Designing an antibody Fv against a DUF6916 domain-containing protein

A protein surface built largely from strands poses a mixed chemical problem: nonpolar side chains lie among charges and backbone groups, and any polar group that a binder buries needs a partner to replace water. Here that surface belongs to a DUF6916 domain-containing protein from Pseudomonadota. All structures and binding outcomes below are computed predictions, not measurements.

Target sequence: MTTELTLDLFSPLVGQPFALDGAPEGPGLELVEATALPAQPAAPRHTPFSLVFRAADATGLAQGMARLHHARLGPVELFLVPVGQDAAGRYFQALFN

Starting Fv: VH: EVQLVESGGGLIQPGGSLRLSCAASGFTFSSRYMSWVRQAPGKGLEWVSVIRIDGKTFYADSVKGRFTISRDNSKNTLYLQMNSLRAEDTAVYYCARVYVPFGMEVWGQGTTVTVSS VL: DIQLTQSPSFLSASVGDRVTITCRASQGIENLVAWYQQKPGKAPKLLIYAAAILQSGVPSRFSGSGSGTEFTLTISSLQPEDFATYYCLHTYGGRTFGLGTKVEIK

Here is the predicted structure of the unmutated complex.
Amino acid sequence: MTTELTLDLFSPLVGQPFALDGAPEGPGLELVEATALPAQPAAPRHTPFSLVFRAADATGLAQGMARLHHARLGPVELFLVPVGQDAAGRYFQALFN
Amino acid sequence: EVQLVESGGGLIQPGGSLRLSCAASGFTFSSRYMSWVRQAPGKGLEWVSVIRIDGKTFYADSVKGRFTISRDNSKNTLYLQMNSLRAEDTAVYYCARVYVPFGMEVWGQGTTVTVSS
Amino acid sequence: DIQLTQSPSFLSASVGDRVTITCRASQGIENLVAWYQQKPGKAPKLLIYAAAILQSGVPSRFSGSGSGTEFTLTISSLQPEDFATYYCLHTYGGRTFGLGTKVEIK
């Protein structure tokens, strides 16, 4: 069991779907980006990072906490913020500062 | 150190073709969306194209059917094939790494394309 | 097509001034706006995305706000290095930059 989420846990999962709790029949969210952020001396996290997910169907998704599930990670709770959209779906970011 | 270095710009006649390259270093290229943005002399920024990690591509209407974005992950290189060039394509072309689908956080220095008879 | 209208096109200000730049969209685009800074001869730099999220490494004197059709970029106390051209970009289905706002020394 992981007590702290790190970039290394998500990097191998880029391109994979995460199921949305409360909508297991839906397409879920695809992890499309997992990137390191510049370290800052005053920041609370020494290795900050960003995750970006794409929802092909964003019905019921808004800014806020979402519980996602992945076979390798189990449940993860992420604060998602909408950051863009295109023909493939709506994009949400989770920051780990 | 993350770097993006564009090359392949030059002077070309209308109707000609040119291929731009962008050499990437200092990050895992294959895991990032990449984009081209251009800026005509004395004008504002114009987004041109983006390529995703799964290879799907998107283009501005002004270049659709004439420009093709591509990548070679084994060479850490982004490309822009520009065909049927027009005078209005004259610009500095920037390669950019996408941080979020539309946030272009790392930019190259640009390469200049001049389309003139 | 969604059009972005920036105002003003040009702004003269002194160091220490509070500067506000406006971007208006031709239709509702929620919070899907980014702001860029460009200095002469340099590539643009991302400042803000999703209307109000400050990019990592950008000074806290920069802030963004707005939703729907009207968005603002604010510089709370202008510094010498902030004299530049600022662009908004929408990320709602397409990608269009505003025409820019040039901020110059008064």

HC and LC mark the binder's heavy and light chains, and residues without either label belong to the target. Numbering is sequential along each chain. Each design is made from, and compared with, the running best, and only improvements carry forward.

Q: Does HC V100Y with LC T91W make a better predicted binder?

A: No, a worse one. The substitutions put large aromatics into CDR-H3 and CDR-L3. Neither this design nor the starting Fv can be placed reliably on the target, so contacts cannot explain the result.

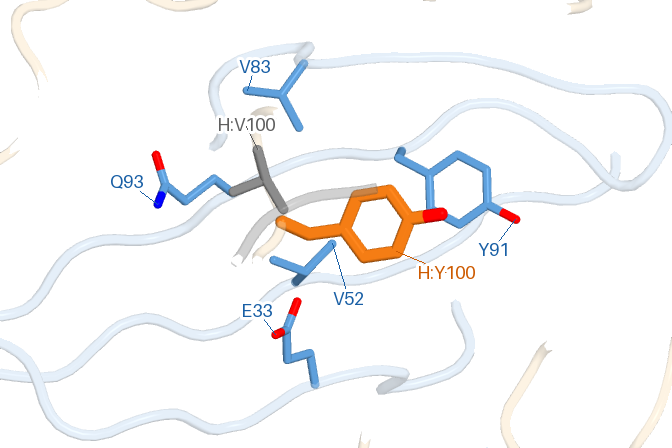
HC V100Y, with the old side chain gray, the new one orange, and target Glu33, Val52, Val83, Tyr91 and Gln93 blue. Only one of the repeated predictions is pictured each time, with dashes for its possible hydrogen bonds; the discussion ignores those that don't recur across predictions.

Q: Does HC P101M do anything to predicted binding?

A: Yes, it strengthens it, and this becomes the running best. A defined complex emerges, with HC Met101 in CDR-H3 resting against Val32 and Tyr91 and its backbone hydrogen-bonding to Glu33. Proline restricts the backbone and lacks an amide hydrogen, so removing it may matter as much as adding methionine.

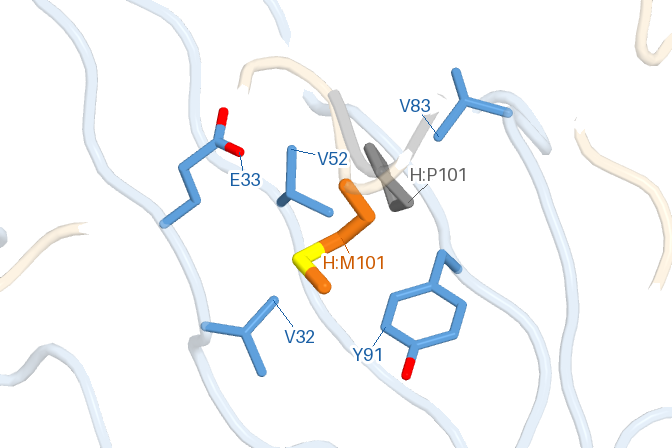
HC P101M beside target Val32, Glu33 and Tyr91.

Q: Does HC Y33S/M101F with LC E30S/N31F strengthen modelled binding?

A: No, it gets far weaker, and the placement becomes uncertain. Previously, HC Tyr33 in CDR-H1 hydrogen-bonds to Arg54 and HC Met101 meets Val32 and Tyr91. In CDR-L1, LC Glu30 forms a salt bridge with Arg90 and LC Asn31 grazes Pro82. Serine cannot keep that charge pair, but no single substitution can be blamed.

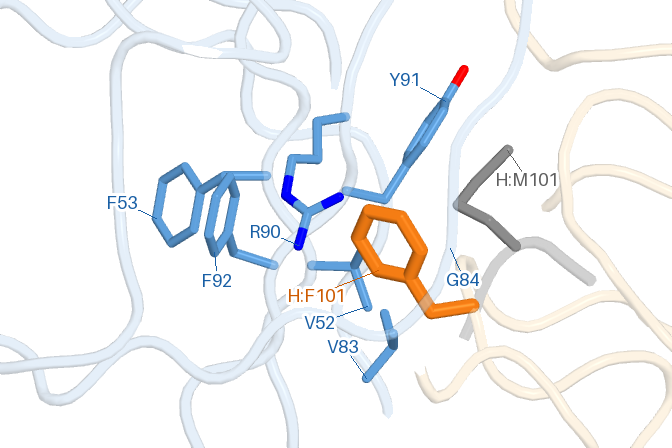
HC M101F overlaid on the earlier pose, near target Val52, Val83 and Tyr91.

Q: How does HC Y33N/M101T/F102L/E105D affect recognition of the target?

A: Predicted recognition suffers greatly, with no dependable binding mode left. Besides altering HC Tyr33 and HC Met101 again, this shortens HC Glu105, which skims Thr35, and removes the HC Phe102 ring from Gly84, Gln85, Asp86 and Tyr91. Smaller side chains may leave CDR-H3 too little contact surface.

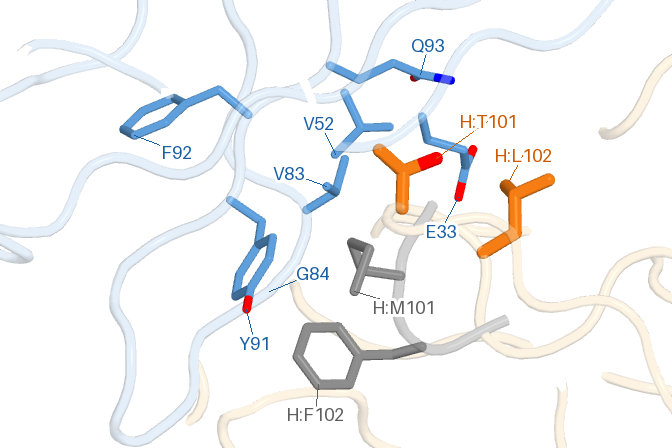
HC M101T/F102L overlaid on the earlier pose, near target Glu33, Gly84 and Tyr91.

Q: Does HC F58Y with LC G94T make a better predicted binder?

A: Yes, it does, and both carry forward. HC position 58 in CDR-H2 has no lasting target contact before or after, and the CDR-L3 threonine loses glycine's faint touch on Gln85. The contacts do not explain this gain.

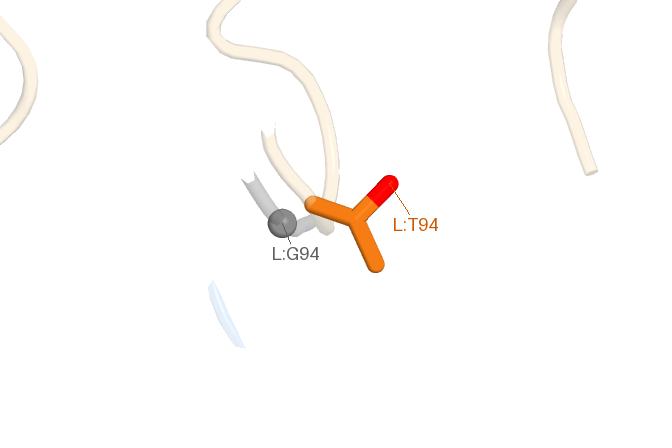
LC G94T, with no target residue near enough to draw.

Q: Does HC R52H/M101V with LC L32F/Y92D change predicted binding at all?

A: Yes, it strengthens it, giving a new running best. In CDR-H2, HC His52 removes a positive charge near Arg54 and hydrogen-bonds to Asp86. In CDR-L1, LC Phe32 extends leucine's coverage of Pro82, Val83 and Gly84 to Gln85 and Arg90. In CDR-L3, LC Asp92 stays against Gln85 and adds a hydrogen bond. HC Val101 retains only Tyr91, and HC Arg32 loses Thr35. Less repulsion and broader light-chain contact plausibly outweigh those losses, though no substitution is isolated.

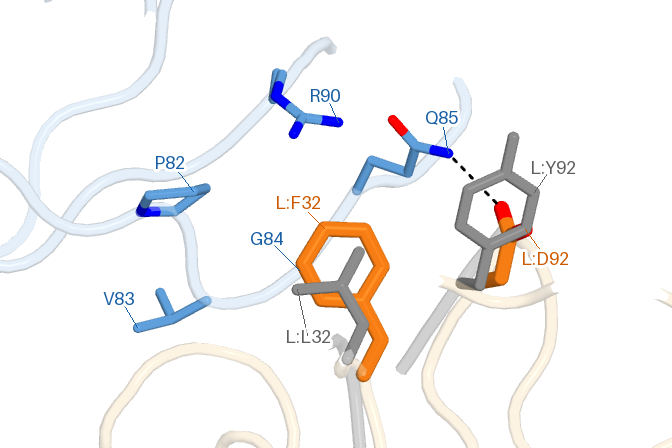
LC L32F/Y92D beside target Pro82, Val83, Gly84, Gln85 and Arg90.

Q: Does HC I53V with LC N31H/F32W/Y49R strengthen modelled binding?

A: No, it gets much weaker, and no trustworthy arrangement remains. In the running best, HC Ile53 in CDR-H2 touches Val32, LC Asn31 grazes Pro82, LC Phe32 covers Pro82 through Gln85, and framework LC Tyr49 hydrogen-bonds to Gln93. Tryptophan may be too bulky, or arginine a poor stand-in for tyrosine, but their effects cannot be separated.

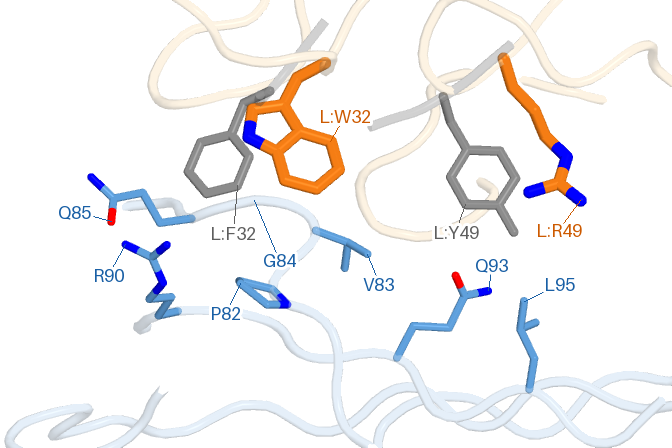
LC F32W/Y49R near target Pro82 through Gln85, Arg90 and Gln93.

Q: What is the effect of HC Y58M with LC F32L/Y49S/S56Y on recognition?

A: Predicted recognition suffers. LC Leu32 reaches only Val83 and Gly84, while LC Ser49 and HC Tyr99 both lack the earlier hydrogen bonds to Gln93. HC Met58 adds Asp86 to its Ala87 contact, and LC Tyr56 in CDR-L2 spreads from Pro38 to neighbours including Leu37 and Pro48. Gains at the rim apparently fail to repay central losses.

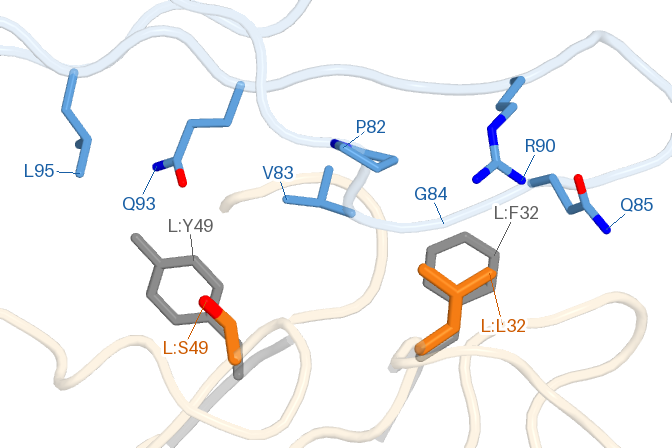
LC F32L/Y49S near target Val83, Gly84 and Gln93.

Q: Does HC V101H with LC F32S make a better predicted binder?

A: No, a far worse one. HC His101 gains hydrogen bonds to Glu33, Asp86 and Tyr91, but LC Ser32 only brushes Gly84 and Gln85, and LC Thr91 loses its backbone pairing with Gln85. Losing the ring's broad surface may be costly, as may burying histidine.

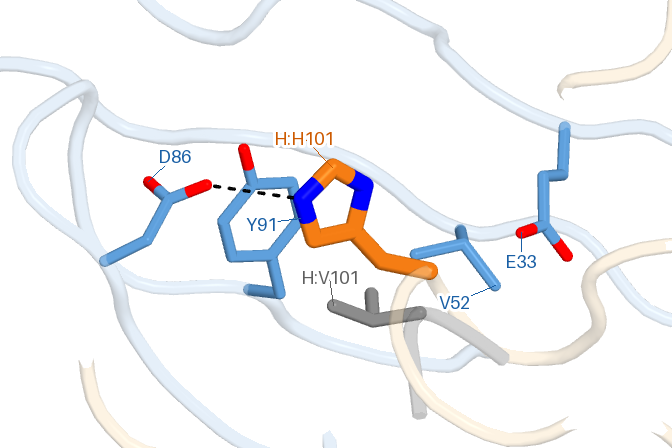
HC V101H among target Glu33, Val52, Asp86 and Tyr91.

Q: Does HC I53K/G103Q do anything to predicted binding?

A: Yes, it strengthens it, and both join the running best. HC Lys53 trades isoleucine's contact with Val32 for glancing touches on Val14 and Val32. HC position 103 in CDR-H3 still makes no steady contact. Elsewhere, LC Thr91 gains a hydrogen bond to the Val83 backbone while some heavy-chain packing disappears, so the benefit may be indirect.

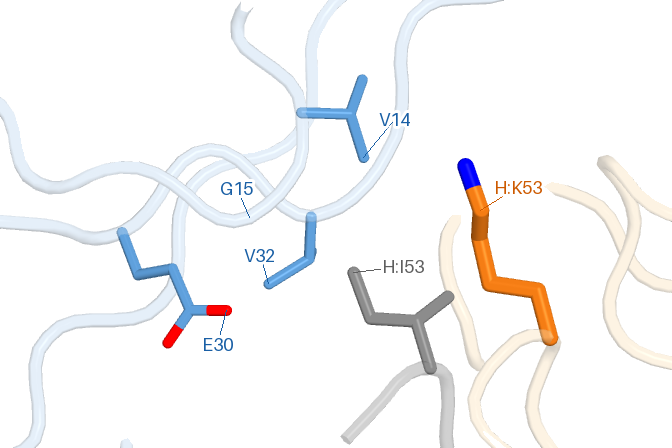
HC I53K near target Val14 and Val32.

Q: Does HC V100N with LC T91F strengthen modelled binding?

A: No, it gets far weaker. HC Asn100 keeps valine's contacts with Glu33, Val52 and Gln93 and adds a hydrogen bond to Gln93. LC Phe91 loses threonine's bonds to the Val83 and Gln85 backbones. That loss, a polar amide against nonpolar Val52, or both could be responsible.

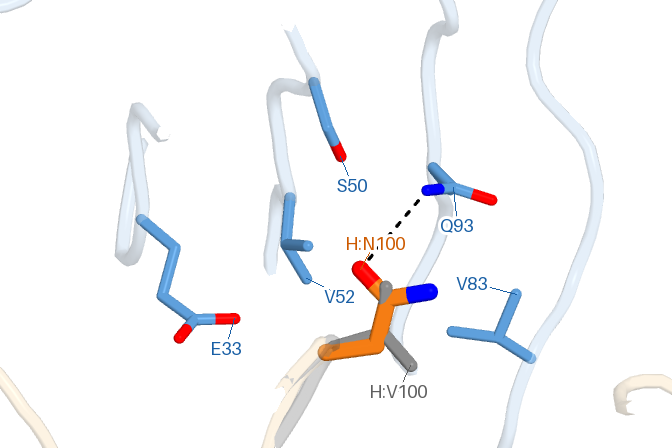
HC V100N among target Glu33, Val52 and Gln93.

Q: How does HC V100R affect recognition?

A: Predicted recognition suffers badly. Arginine keeps the backbone bond to Glu33 and hydrogen-bonds to Gln93, but leaves Val52. LC Asn31 also loses its bond to Pro82, and LC Tyr49 its packing against Val83 and Gln93. This lone substitution suggests that a long, charged side chain fits poorly here and unsettles its neighbours.

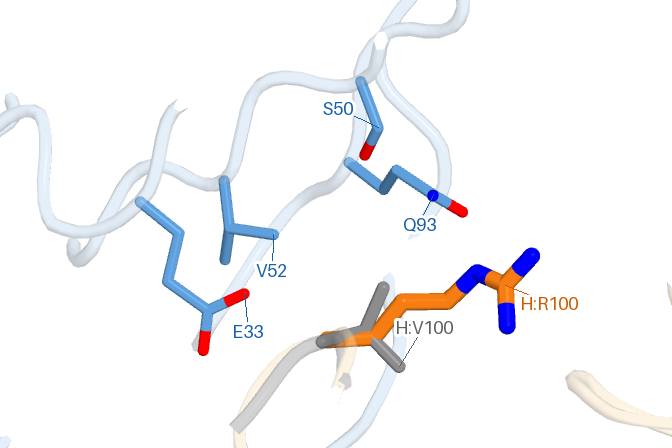
HC V100R among target Glu33, Ser50, Val52 and Gln93.

Q: Does HC Y99R/V100D with LC E30S/T94Y make a better predicted binder?

A: No, a worse one. HC Arg99 in CDR-H3 keeps Leu37 but gives up tyrosine's contacts with Ser50 and Gln93. HC Asp100 hydrogen-bonds to those two, yet puts negative charge beside Glu33. LC Ser30 drops the Arg90 salt bridge, and LC position 94 remains disengaged. Poorer charge matching is a plausible cause.

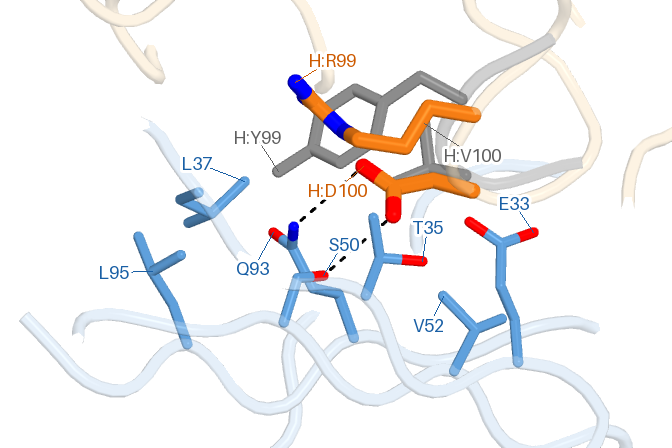
HC Y99R/V100D near target Glu33, Leu37, Ser50 and Gln93.

Q: Does LC T91E change predicted binding at all?

A: Yes, it weakens it. Glutamate only skims Val83, Gly84 and Gln85, losing threonine's hydrogen bonds to the target backbone, and adjacent LC Asp92 releases Gln85. A short side chain that can donate a hydrogen bond seems to suit this close approach.

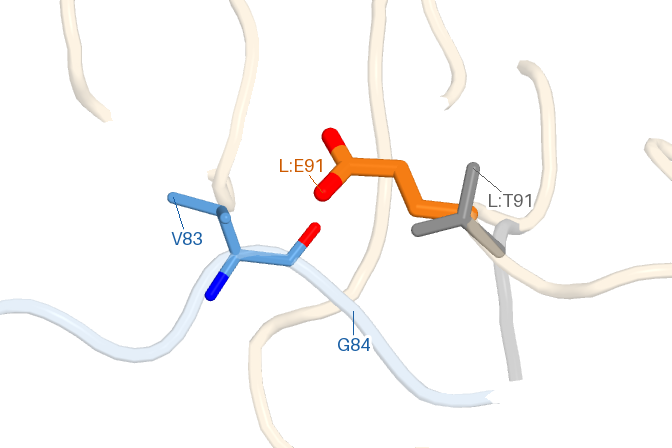
LC T91E beside target Val83 and Gly84.

Q: Does HC F102Y with LC N31H strengthen modelled binding?

A: No, it gets much weaker. LC His31 preserves the bond to the Pro82 backbone. HC Tyr102 hydrogen-bonds to Gln85 and Asp86 but leaves phenylalanine's seat on Val83, Gly84 and Tyr91, and LC Thr91 loses its bonds to the target backbone. The added hydroxyl may displace the ring, although it is not tested alone.

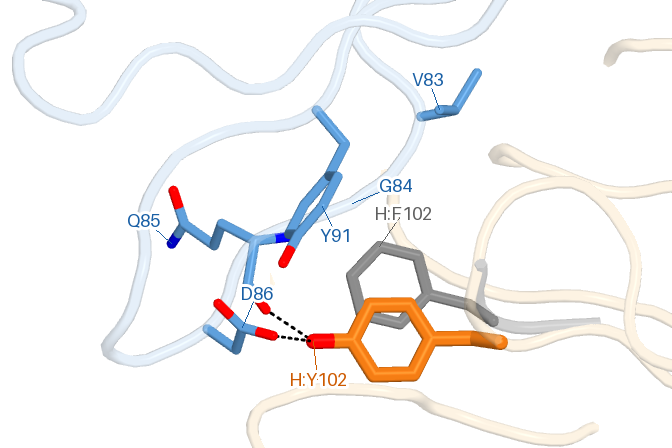
HC F102Y among target Val83, Gly84, Gln85, Asp86 and Tyr91.

The overall best carries HC R52H/I53K/F58Y/P101V/G103Q and LC L32F/Y92D/G94T, and is predicted to bind far better than the start.

Final Fv: VH: EVQLVESGGGLIQPGGSLRLSCAASGFTFSSRYMSWVRQAPGKGLEWVSVIHKDGKTYYADSVKGRFTISRDNSKNTLYLQMNSLRAEDTAVYYCARVYVVFQMEVWGQGTTVTVSS VL: DIQLTQSPSFLSASVGDRVTITCRASQGIENFVAWYQQKPGKAPKLLIYAAAILQSGVPSRFSGSGSGTEFTLTISSLQPEDFATYYCLHTDGTRTFGLGTKVEIK

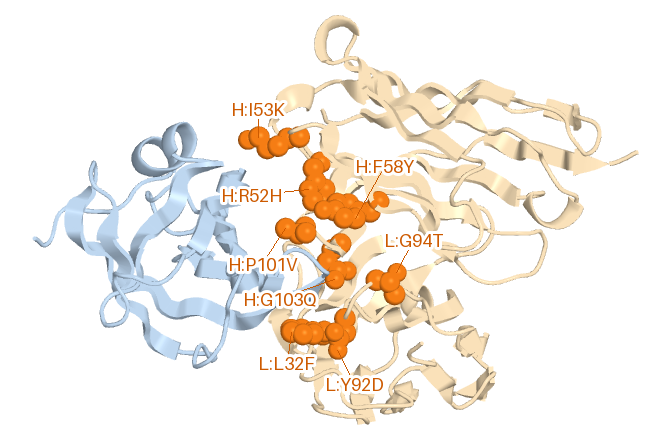
The final complex, with the target pale blue, the binder pale orange, and side chains that differ from the start as orange spheres.

The predictions favor a largely nonpolar CDR-H3. HC Tyr99 meets Leu37, Ser50 and Gln93. Compact HC Val100 and HC Val101 cover Val52 and Tyr91 respectively while their backbones bond to Glu33, and methionine also serves at HC position 101. HC Phe102 lies across Val83 through Gln85 and Tyr91.

In the light chain, they favor close tracking of Pro82 through Gln85, with a flat ring from LC Phe32 and hydrogen bonds from LC Asn31, LC Thr91, LC Asp92 and the LC Gly93 backbone. Acidic LC Glu30 pairs with Arg90, and LC Tyr49 holds Gln93.

The clearest things to avoid are proline at HC position 101, arginine at HC position 100 and glutamate at LC position 91. Combined substitutions also caution against other polar or bulky replacements for HC Val100, aromatics in place of LC Thr91, and changes to HC Phe102 or LC Phe32. Extra hydrogen bonds repeatedly fail to improve predicted binding when these central contacts are lost.